# Fitting a minibinder to a lysozyme inhibitor domain, swap by swap

The surface our binder covers belongs to a C-type lysozyme inhibitor domain-containing protein from Comamonadaceae. Its strands display oily leucine and methionine side chains, its loops offer polar and charged groups, and a stretch near the end of the chain adds a proline, a valine and another leucine.

Target sequence: MKTRLGVAMSLLLAGSAMAQTVLLSAEQVAVASQVHVGTLPCELGQTVVLLAEPGEAGYFSLRIGKARYRLAPELTTTGAVRLEDKGAGIVWLQLANKSMLMNQKQGKRVADECKSAVQLQVSDDMRRNPPASVLDESRPVGTEVVKK

The binder is a helical miniprotein of 83 residues.

Starting sequence: SKREEVKRIIRRLIRLSREGRKDEARRIARNLPPDLKREYLRVVEELAKRFDFKNKSGRNYVENSLGRGGWSFVMSLYFEVLQ

Folding the sequences together gives this model.
């Protein structure tokens, strides 16, 4: 029992790690389950390594070159999967066909066209079967206005 | 429709950028009502899917719809809307 106090110092460090593991909502955990992890090739010869944090359910580490970020899932109203390091101003946006890494503070794309194997398949399908446009200019037909 | 409202907002924001009034554009985007913020994010995400150097149709569509420099600015405002 007497020597268990040295373990108490270790528990204090573990307590600090638990403070970093802020409780994520069930919705955030569900977002995390959709994240494509691994070594992701991007355009311009860049590579992102995105991994789940061991022991921190729902959190991820992202490495690009020498930079490393700790990301948490954010809820979206659009269906996109978004991870953020709010302190660093880093945003990982995962779309069906690609992901991109952005620096929010500088307003810059850090990496783009990052693709998992699943996203490559979706990208190929979209190339063969392009999705409907979402920015059609209003046309002078009026049918949509009249009837919904 | 919310989609048509967002299209008008995007045109206004791009115009402000071309006039050198980017801070005003950021303020407008940041202060959109929640339902228009949601539609703005949705529109931008769909444009991002289509803005691919390998997909000529998608790239040409985005450039024709937003004009020169419009995509970069609209994407930069994505972060203002998230706030």
């Amino acid at each position: 029992m007497k020597t268990r106090l040295g373990v108490a110092m270790s528990l204090l460090l573990a307590g600090s790690a638990m403070a970093q593991t802020v409780l994520l909502s069930a919705e955030q955990v569900a977002v995390a389950s959709q994240v494509h992890v691994g070594t992701l090739p991007c355009e311009l010869g860049q590579t992102v390594v995105l991994l789940a944090e061991p022991g921190e359910a729902g959190y991820f580490s992202l490495r690009i070159g020498k930079a490393r970020y700790r990301l948490a899932p954010e809820l979206t109203t659009t269906g996109a999967v978004r991870l953020e390091d709010k302190g660093a101003g880093i945003v990982w946006l995962q779309l069906a066909n690609k992901s991109m890494l952005m620096n929010q503070k500088q307003g810059k794309r850090v990496a783009d066209e990052c693709k998992s194997a699943v996203q490559l398949q979706v990208s190929d399908d979209m190339r063969r079967n392009p999705p409907a446009s979402v920015l059609d200019e209003s046309r002078p037909v009026g049918t949509e206005v009249v009837k919904k | 429709s919310k989609r048509e409202e967002v299209k008008r907002i995007i045109r206004r924001l791009i115009r402000l950028s071309r006039e050198g009034r980017k801070d005003e554009a950021r303020r407008i985007a940041r202060n959109l009502p929640p339902d228009l913020k949601r539609e703005y994010l949705r529109v931008v995400e769909e444009l991002a899917k289509r803005f691919d150097f390998k997909n000529k149709s998608g790239r040409n569509y985005v450039e024709n719809s937003l004009g020169r420099g419009g995509w970069s600015f609209v994407m930069s405002l994505y972060f203002e809307v998230l706030q």

At the outset, binder helix 3 runs past target Thr78, Leu95, Asn97 and Lys98. Helix 5 lies against target Leu93 and Met102, while helices 1, 3 and 4 meet the target's tail loop, from Pro131 to Leu135.

Every structure and every effect on binding here is computed, not measured. Each variant is built on the working design, the best one so far, and compared with it.

## Arg42Asn + Arg50Lys

For Arg42Asn + Arg50Lys, binding is expected to fall sharply. Binder Arg42 only grazes target Thr77 and Thr78, whereas Arg50 hydrogen-bonds to the backbone of target Pro131 and Ala132. The variant has no reliable placement on the target, and neither swap can be blamed alone. Both are dropped.

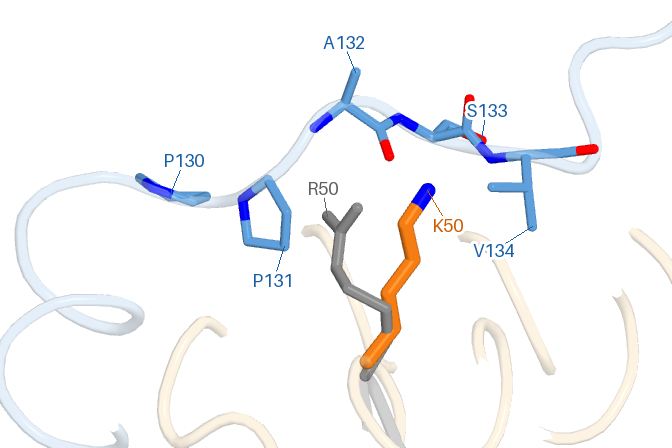
Arg50Lys near target Pro131 and Ala132, overlaid on the earlier pose, with the old side chain gray, the new one orange and target residues blue. Here and below, any dashes link polar atoms that lie close in one sampled model; some don't hold up in repeat predictions, and the text doesn't count them.

## Glu46Lys

The computed call on Glu46Lys is strongly unfavorable. The binder's glutamate, on helix 3, rests against target Val134; with lysine, no convincing complex forms. Reversing the charge on a helix already rich in lysine and arginine may be the trouble, since the valine contact offers no obvious explanation.

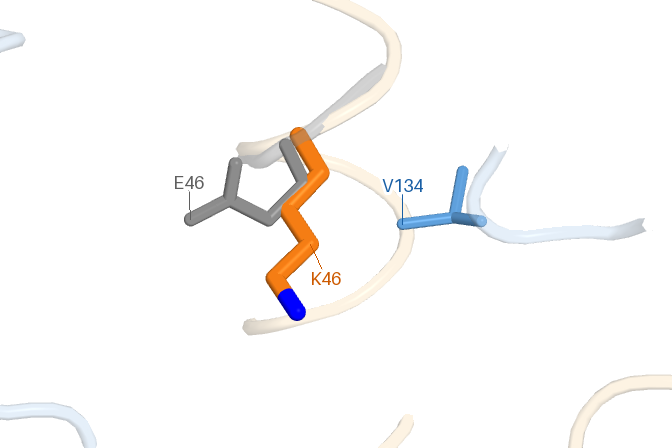
Glu46Lys beside target Val134.

## Ser65Tyr

Ser65Tyr seems to leave predicted affinity lower. The small serine on binder helix 4 just brushes target Leu135, and with tyrosine the binder's position becomes uncertain. There may be too little room here for an aromatic ring.

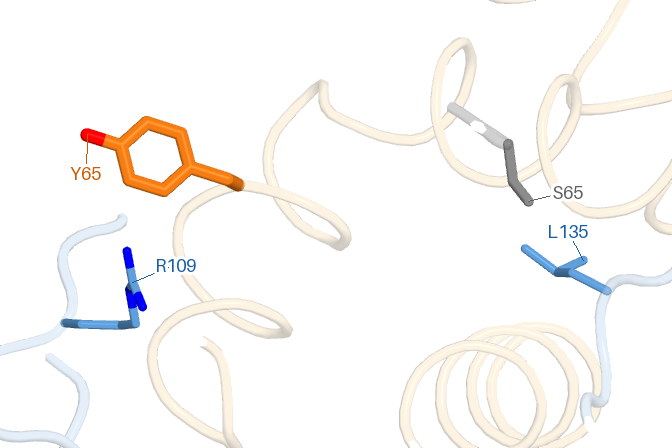
Ser65Tyr overlaid on the earlier pose, with target Arg109 and Leu135.

## Lys49Leu

With Lys49Leu, modelled binding is flat, so lysine stays. Both residues hydrogen-bond to target Asn97 through the backbone of helix 3, which needs no particular side chain. Packing moves from target Leu95 to Asn97, and binder Arg50 loses its bond to target Pro131.

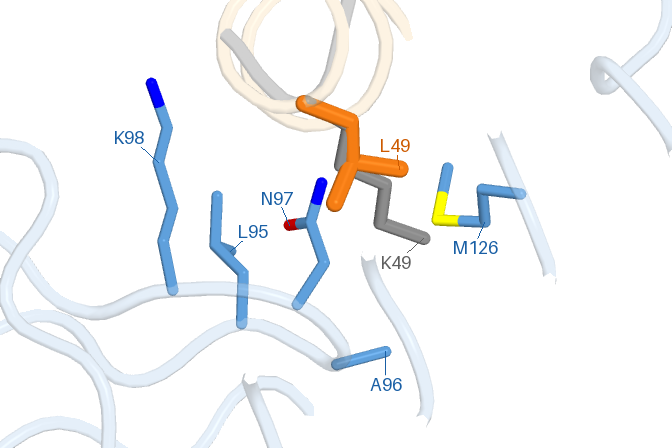
Lys49Leu with target Leu95, Asn97 and Lys98.

## Tyr61Glu

Tyr61Glu is predicted to make the binder hold the target better. The tyrosine on helix 4 hydrogen-bonds to target Ser133 and the backbone of Leu135, while glutamate hardly reaches Ser133.

The gain may come from the rest of the binder settling differently. Its Phe53 now meets target Met126, its Met75 meets Met100, and its Ser72 hydrogen-bonds to Arg109, although its Arg50 loses the bond to Ala132. Glu61 joins the working design.

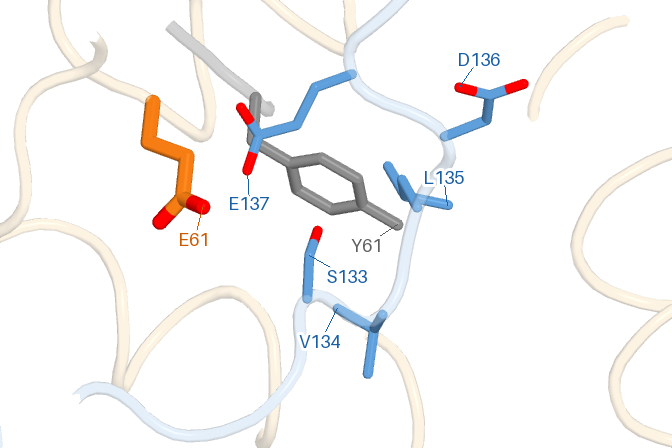
Tyr61Glu alongside target Ser133 through Glu137.

## Glu45Gly + Ser65Asn

Following Glu45Gly + Ser65Asn, the modelled complex is far less stable, with no dependable arrangement. Binder Glu45 hydrogen-bonds to target Thr78 and leans on Leu95, while Ser65 only skims the tail loop. Glycine removes that bonding side chain and may loosen helix 3, but the asparagine could contribute too.

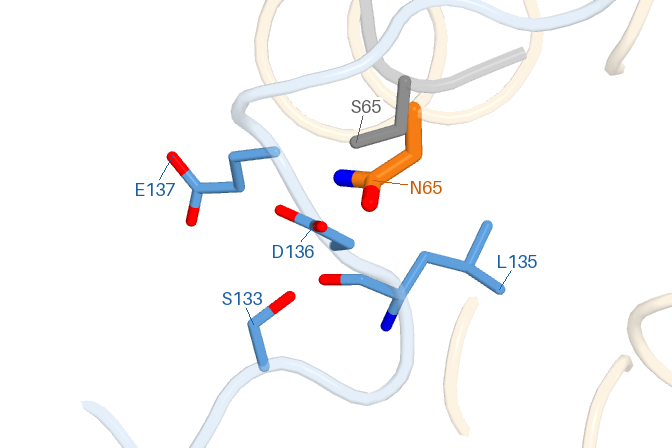
Ser65Asn overlaid on the earlier pose, near target Leu135, Asp136 and Glu137.

## Phe79Tyr

For Phe79Tyr, binding is expected to hold. Either ring on binder helix 5 sits against target Met102, Gln104 and Gly107. Tyrosine adds a hydrogen bond to the backbone of target Lys108 but gives up contact with Val91. These and other shifts appear to cancel, and phenylalanine stays.

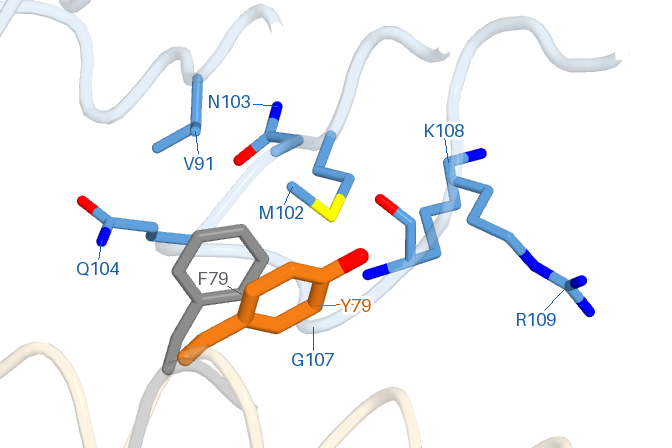
Phe79Tyr among target Val91, Met102, Gln104 and Lys108.

## Glu46Arg

Glu46Arg draws a strongly unfavorable prediction. In place of the glutamate's contact with target Val134, there is no trustworthy docking at all. Two positive side chains have now failed at this binder position, strengthening the inference that charge is responsible.

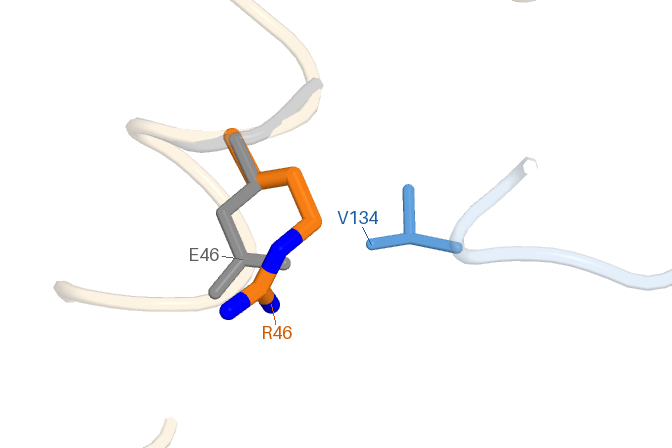
Glu46Arg overlaid on the earlier pose beside target Val134.

## Lys7Val + Glu46Phe

Lys7Val + Glu46Phe appears to leave computed affinity where it was. On helix 1, valine keeps lysine's contact with target Leu135 but loses its hydrogen bond to the Val134 backbone. Binder Phe46 extends its reach from target Val134 to Pro131 and Ser133. Position 46 evidently need not be acidic, at least in this pairing, though one swap could be offsetting the other. Neither is kept.

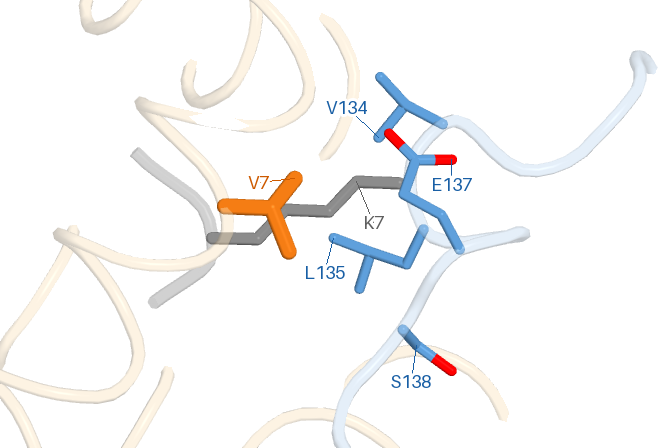
Lys7Val near target Val134 and Leu135.

## Tyr78Phe

With Tyr78Phe, predicted binding is down against the working design. Both rings on helix 5 touch target Leu93, so the local contact does not explain the loss. The effect may be indirect: among several rearrangements, binder Ser72 and Met75 both let go of target Arg109.

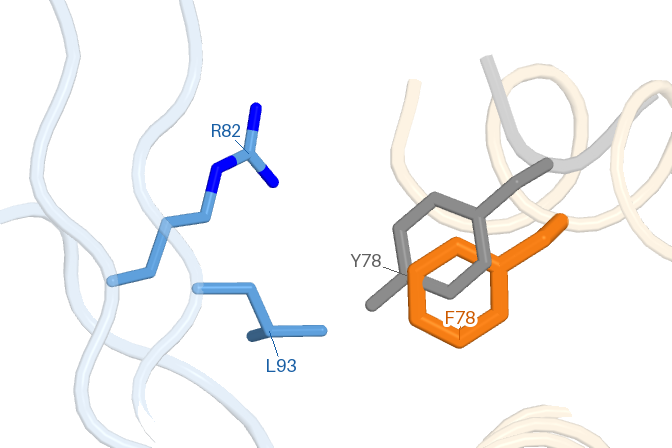
Tyr78Phe with target Arg82 and Leu93.

## Asp52Gly

Asp52Gly is predicted to make binding much worse. At the end of binder helix 3, aspartate forms a salt bridge with target Lys115 and a hydrogen bond to Ser123, despite the like charge of nearby Glu113. Glycine offers neither side-chain interaction and makes the backbone more flexible, which may be why the binder finds no clear seat.

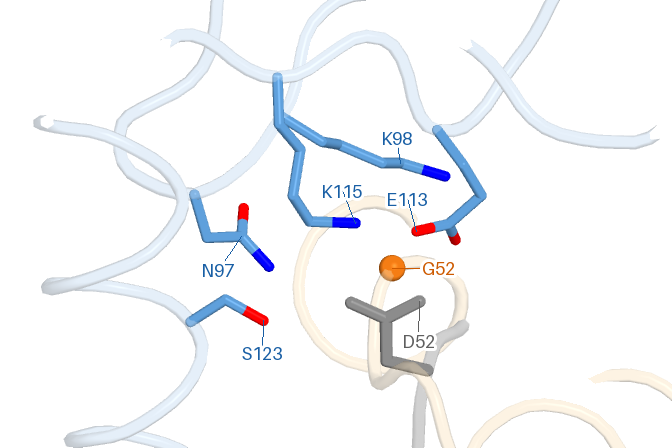
Asp52Gly with target Glu113, Lys115 and Ser123.

## Ala48Asn

After Ala48Asn, the computed complex is far less stable and its geometry is unreliable. The alanine on helix 3 comes close enough to hydrogen-bond to target Lys98 through its own backbone. A larger, polar side chain plausibly prevents that close approach.

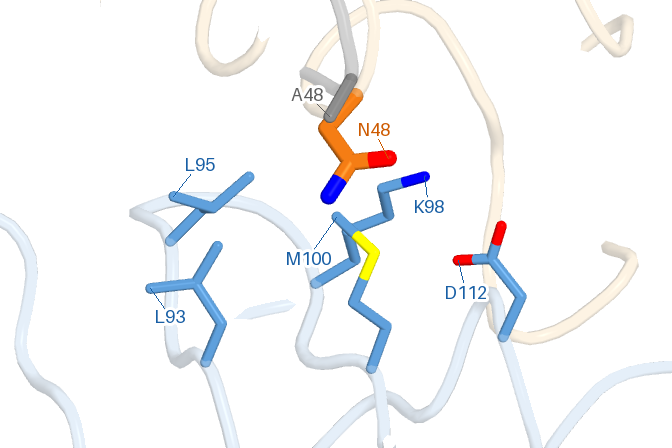
Ala48Asn overlaid on the earlier pose, among target Leu95, Lys98 and Met100.

## Arg42Asp + Ser72Pro

For Arg42Asp + Ser72Pro, binding is expected to fall. Binder position 42 still touches target Thr78, but proline on helix 5 loses serine's hydrogen bond to target Arg109. The binder also shifts, and its Asp52 parts from target Lys115 and Ser123. Either the charge reversal or the proline's backbone constraint could drive this movement.

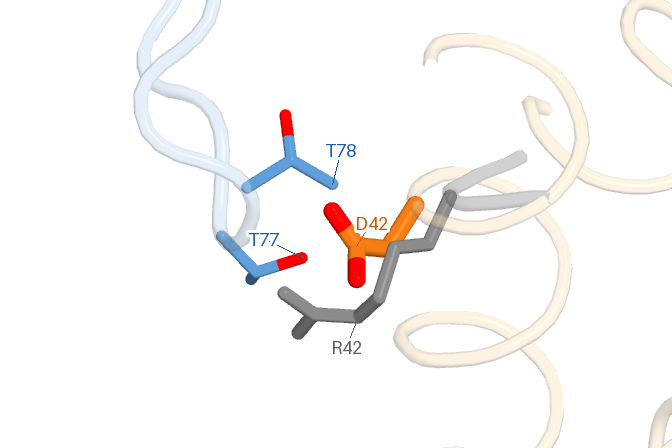
Arg42Asp beside target Thr77 and Thr78.

## Asp52His

The modelled verdict on Asp52His is strongly unfavorable, and no well-defined complex emerges. Histidine is bulkier than aspartate and lacks the negative charge that pairs with target Lys115. With glycine failing as well, a short acidic side chain looks important here.

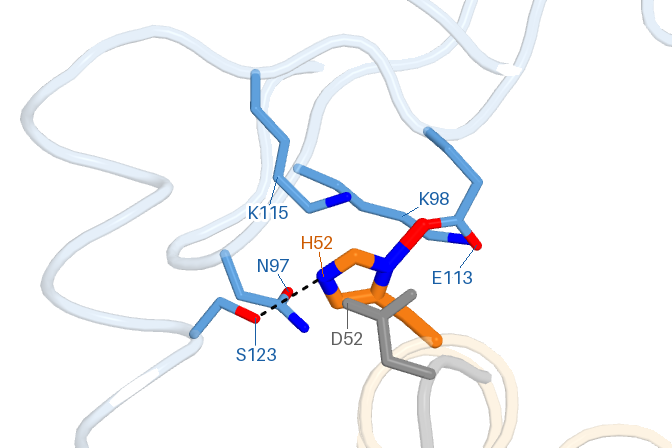
Asp52His with target Asn97, Lys115 and Ser123.

## Glu45Phe + Gln83Met

Glu45Phe + Gln83Met leaves predicted affinity far lower, with the binder's placement unresolved. Phenylalanine cannot reproduce glutamate's hydrogen bond to target Thr78. The binder's terminal Gln83 scarcely meets target Gln104, so position 45 is the likelier cause, although it is not changed alone.

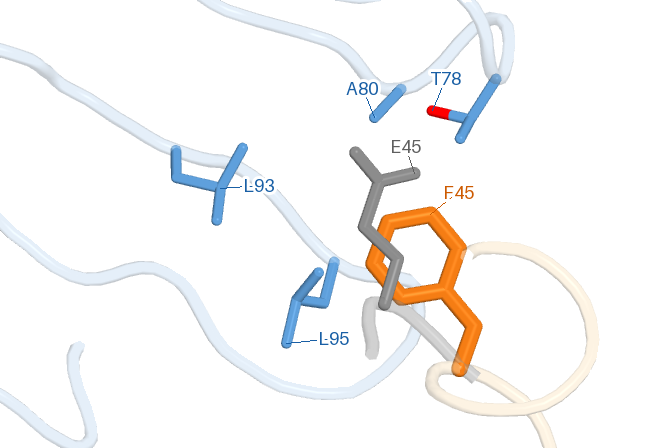
Glu45Phe near target Thr78, Leu93 and Leu95.

## Arg50Ile

With Arg50Ile, computed binding is level with the working design. Arginine on helix 3 bonds to the backbone of target Pro131 and rests on Pro131 and Ser133; isoleucine merely brushes Pro131 and Val134. Binder Asp52 and Ser72 also lose polar contacts. The contacts do not explain why this costs so little, and the swap is not kept.

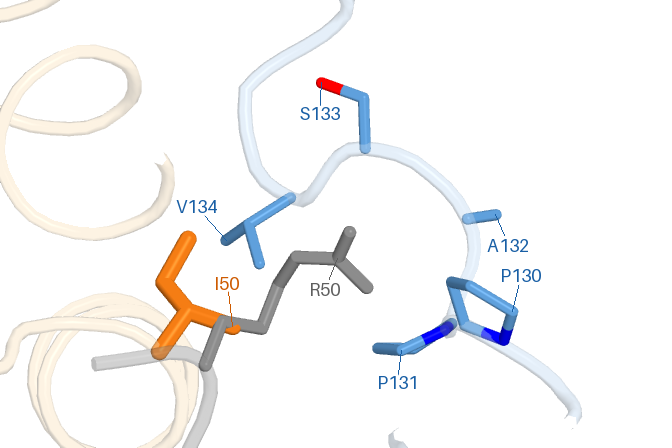
Arg50Ile alongside target Pro130 through Val134.

## Lys49Gln + Arg50Gln

Lys49Gln + Arg50Gln is predicted to make the design bind better. Binder Gln49 preserves lysine's contacts with target Leu95 and Asn97. Gln50 hydrogen-bonds to the target backbone at Ala132 instead of Pro131, and nestles against Pro131 and Val134.

Neutral amides may suit these uncharged target residues by offering hydrogen bonds without bringing charge into the interface. The credit belongs to the pair, and both enter the working design.

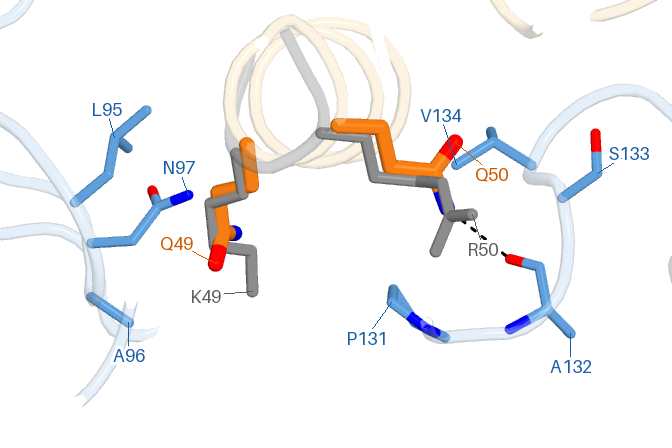
Lys49Gln + Arg50Gln with target Leu95, Asn97, Pro131, Ala132 and Val134.

## Leu82Gln

Following Leu82Gln, the modelled complex is about equally stable. Glutamine on helix 5 keeps leucine's contact with target Arg82 and adds a hydrogen bond to it. Binder Arg11 gains a salt bridge to target Glu137, while Gln50 slips off target Pro131. New polar bonds may only repay the cost of displacing water. Leucine stays.

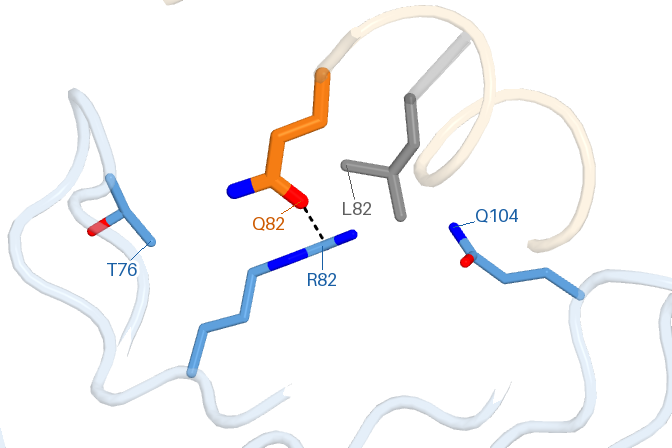
Leu82Gln near target Thr76, Arg82 and Gln104.

## Phe79Met

For Phe79Met, binding is expected to rise. Methionine retains the ring's contacts with target Met102, Gln104 and Gly107, reaches Lys108, and hydrogen-bonds to Gln104 through its backbone. Binder Tyr78 now touches target Met102 too. A flexible hydrophobic side chain may let helix 5 fit more snugly, and the swap is kept.

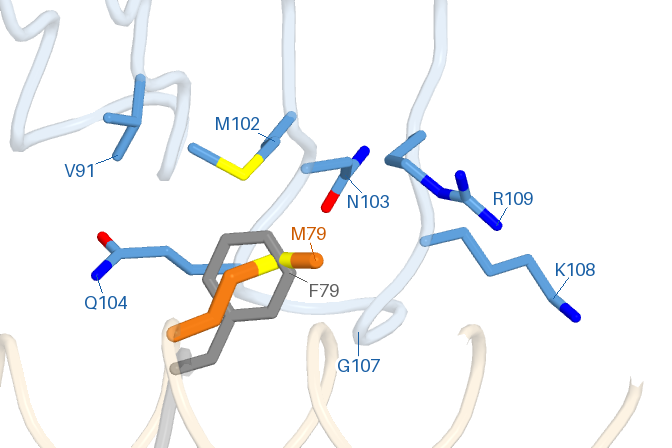
Phe79Met among target Met102, Gln104, Gly107 and Lys108.

## Tyr61Glu + Lys49Gln + Arg50Gln + Phe79Met

The best design overall carries these four swaps. Its predicted binding is far better than the starting design's, and its interface is modelled with confidence.

Final sequence: SKREEVKRIIRRLIRLSREGRKDEARRIARNLPPDLKREYLRVVEELAQQFDFKNKSGRNEVENSLGRGGWSFVMSLYMEVLQ

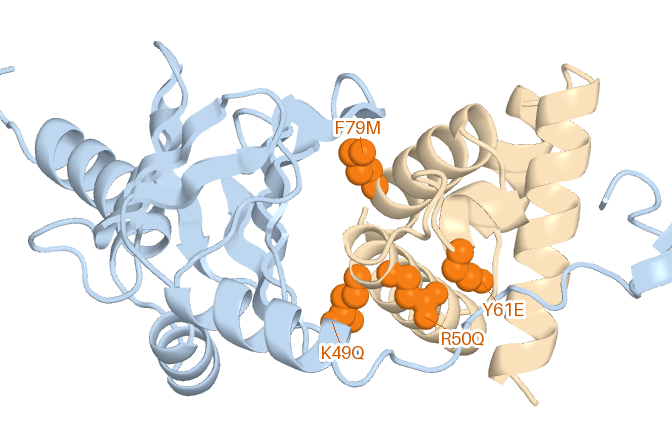
The whole final complex, with the target pale blue, the binder pale orange and side chains that differ from the start as orange spheres.

## What this target wants from a binder

On binder helix 3, the predictions favor a small alanine at 48, close to target Lys98, and an aspartate at 52, paired with target Lys115. Glutamate at 45, bonded to target Thr78, also looks worth keeping, though that evidence comes from double swaps. Glutamines at 49 and 50 do well together, facing target Asn97 and the tail loop backbone.

On helix 5, they favor tyrosine at 78 and flexible methionine at 79, covering target Leu93 and Met102, with Ser72 available to bond to target Arg109. Along the tail loop, glutamate is preferred to tyrosine at binder position 61, while binder Lys7, Leu47, Ser65 and Leu66 surround target Leu135.

The predictions argue against positive charge at binder position 46, asparagine at 48, glycine or histidine at 52, a bulky tyrosine at 65, and removing the hydroxyl at 78. Replacing Arg42, Glu45 or Ser72 also calls for caution, since every pair that does so is predicted to weaken binding.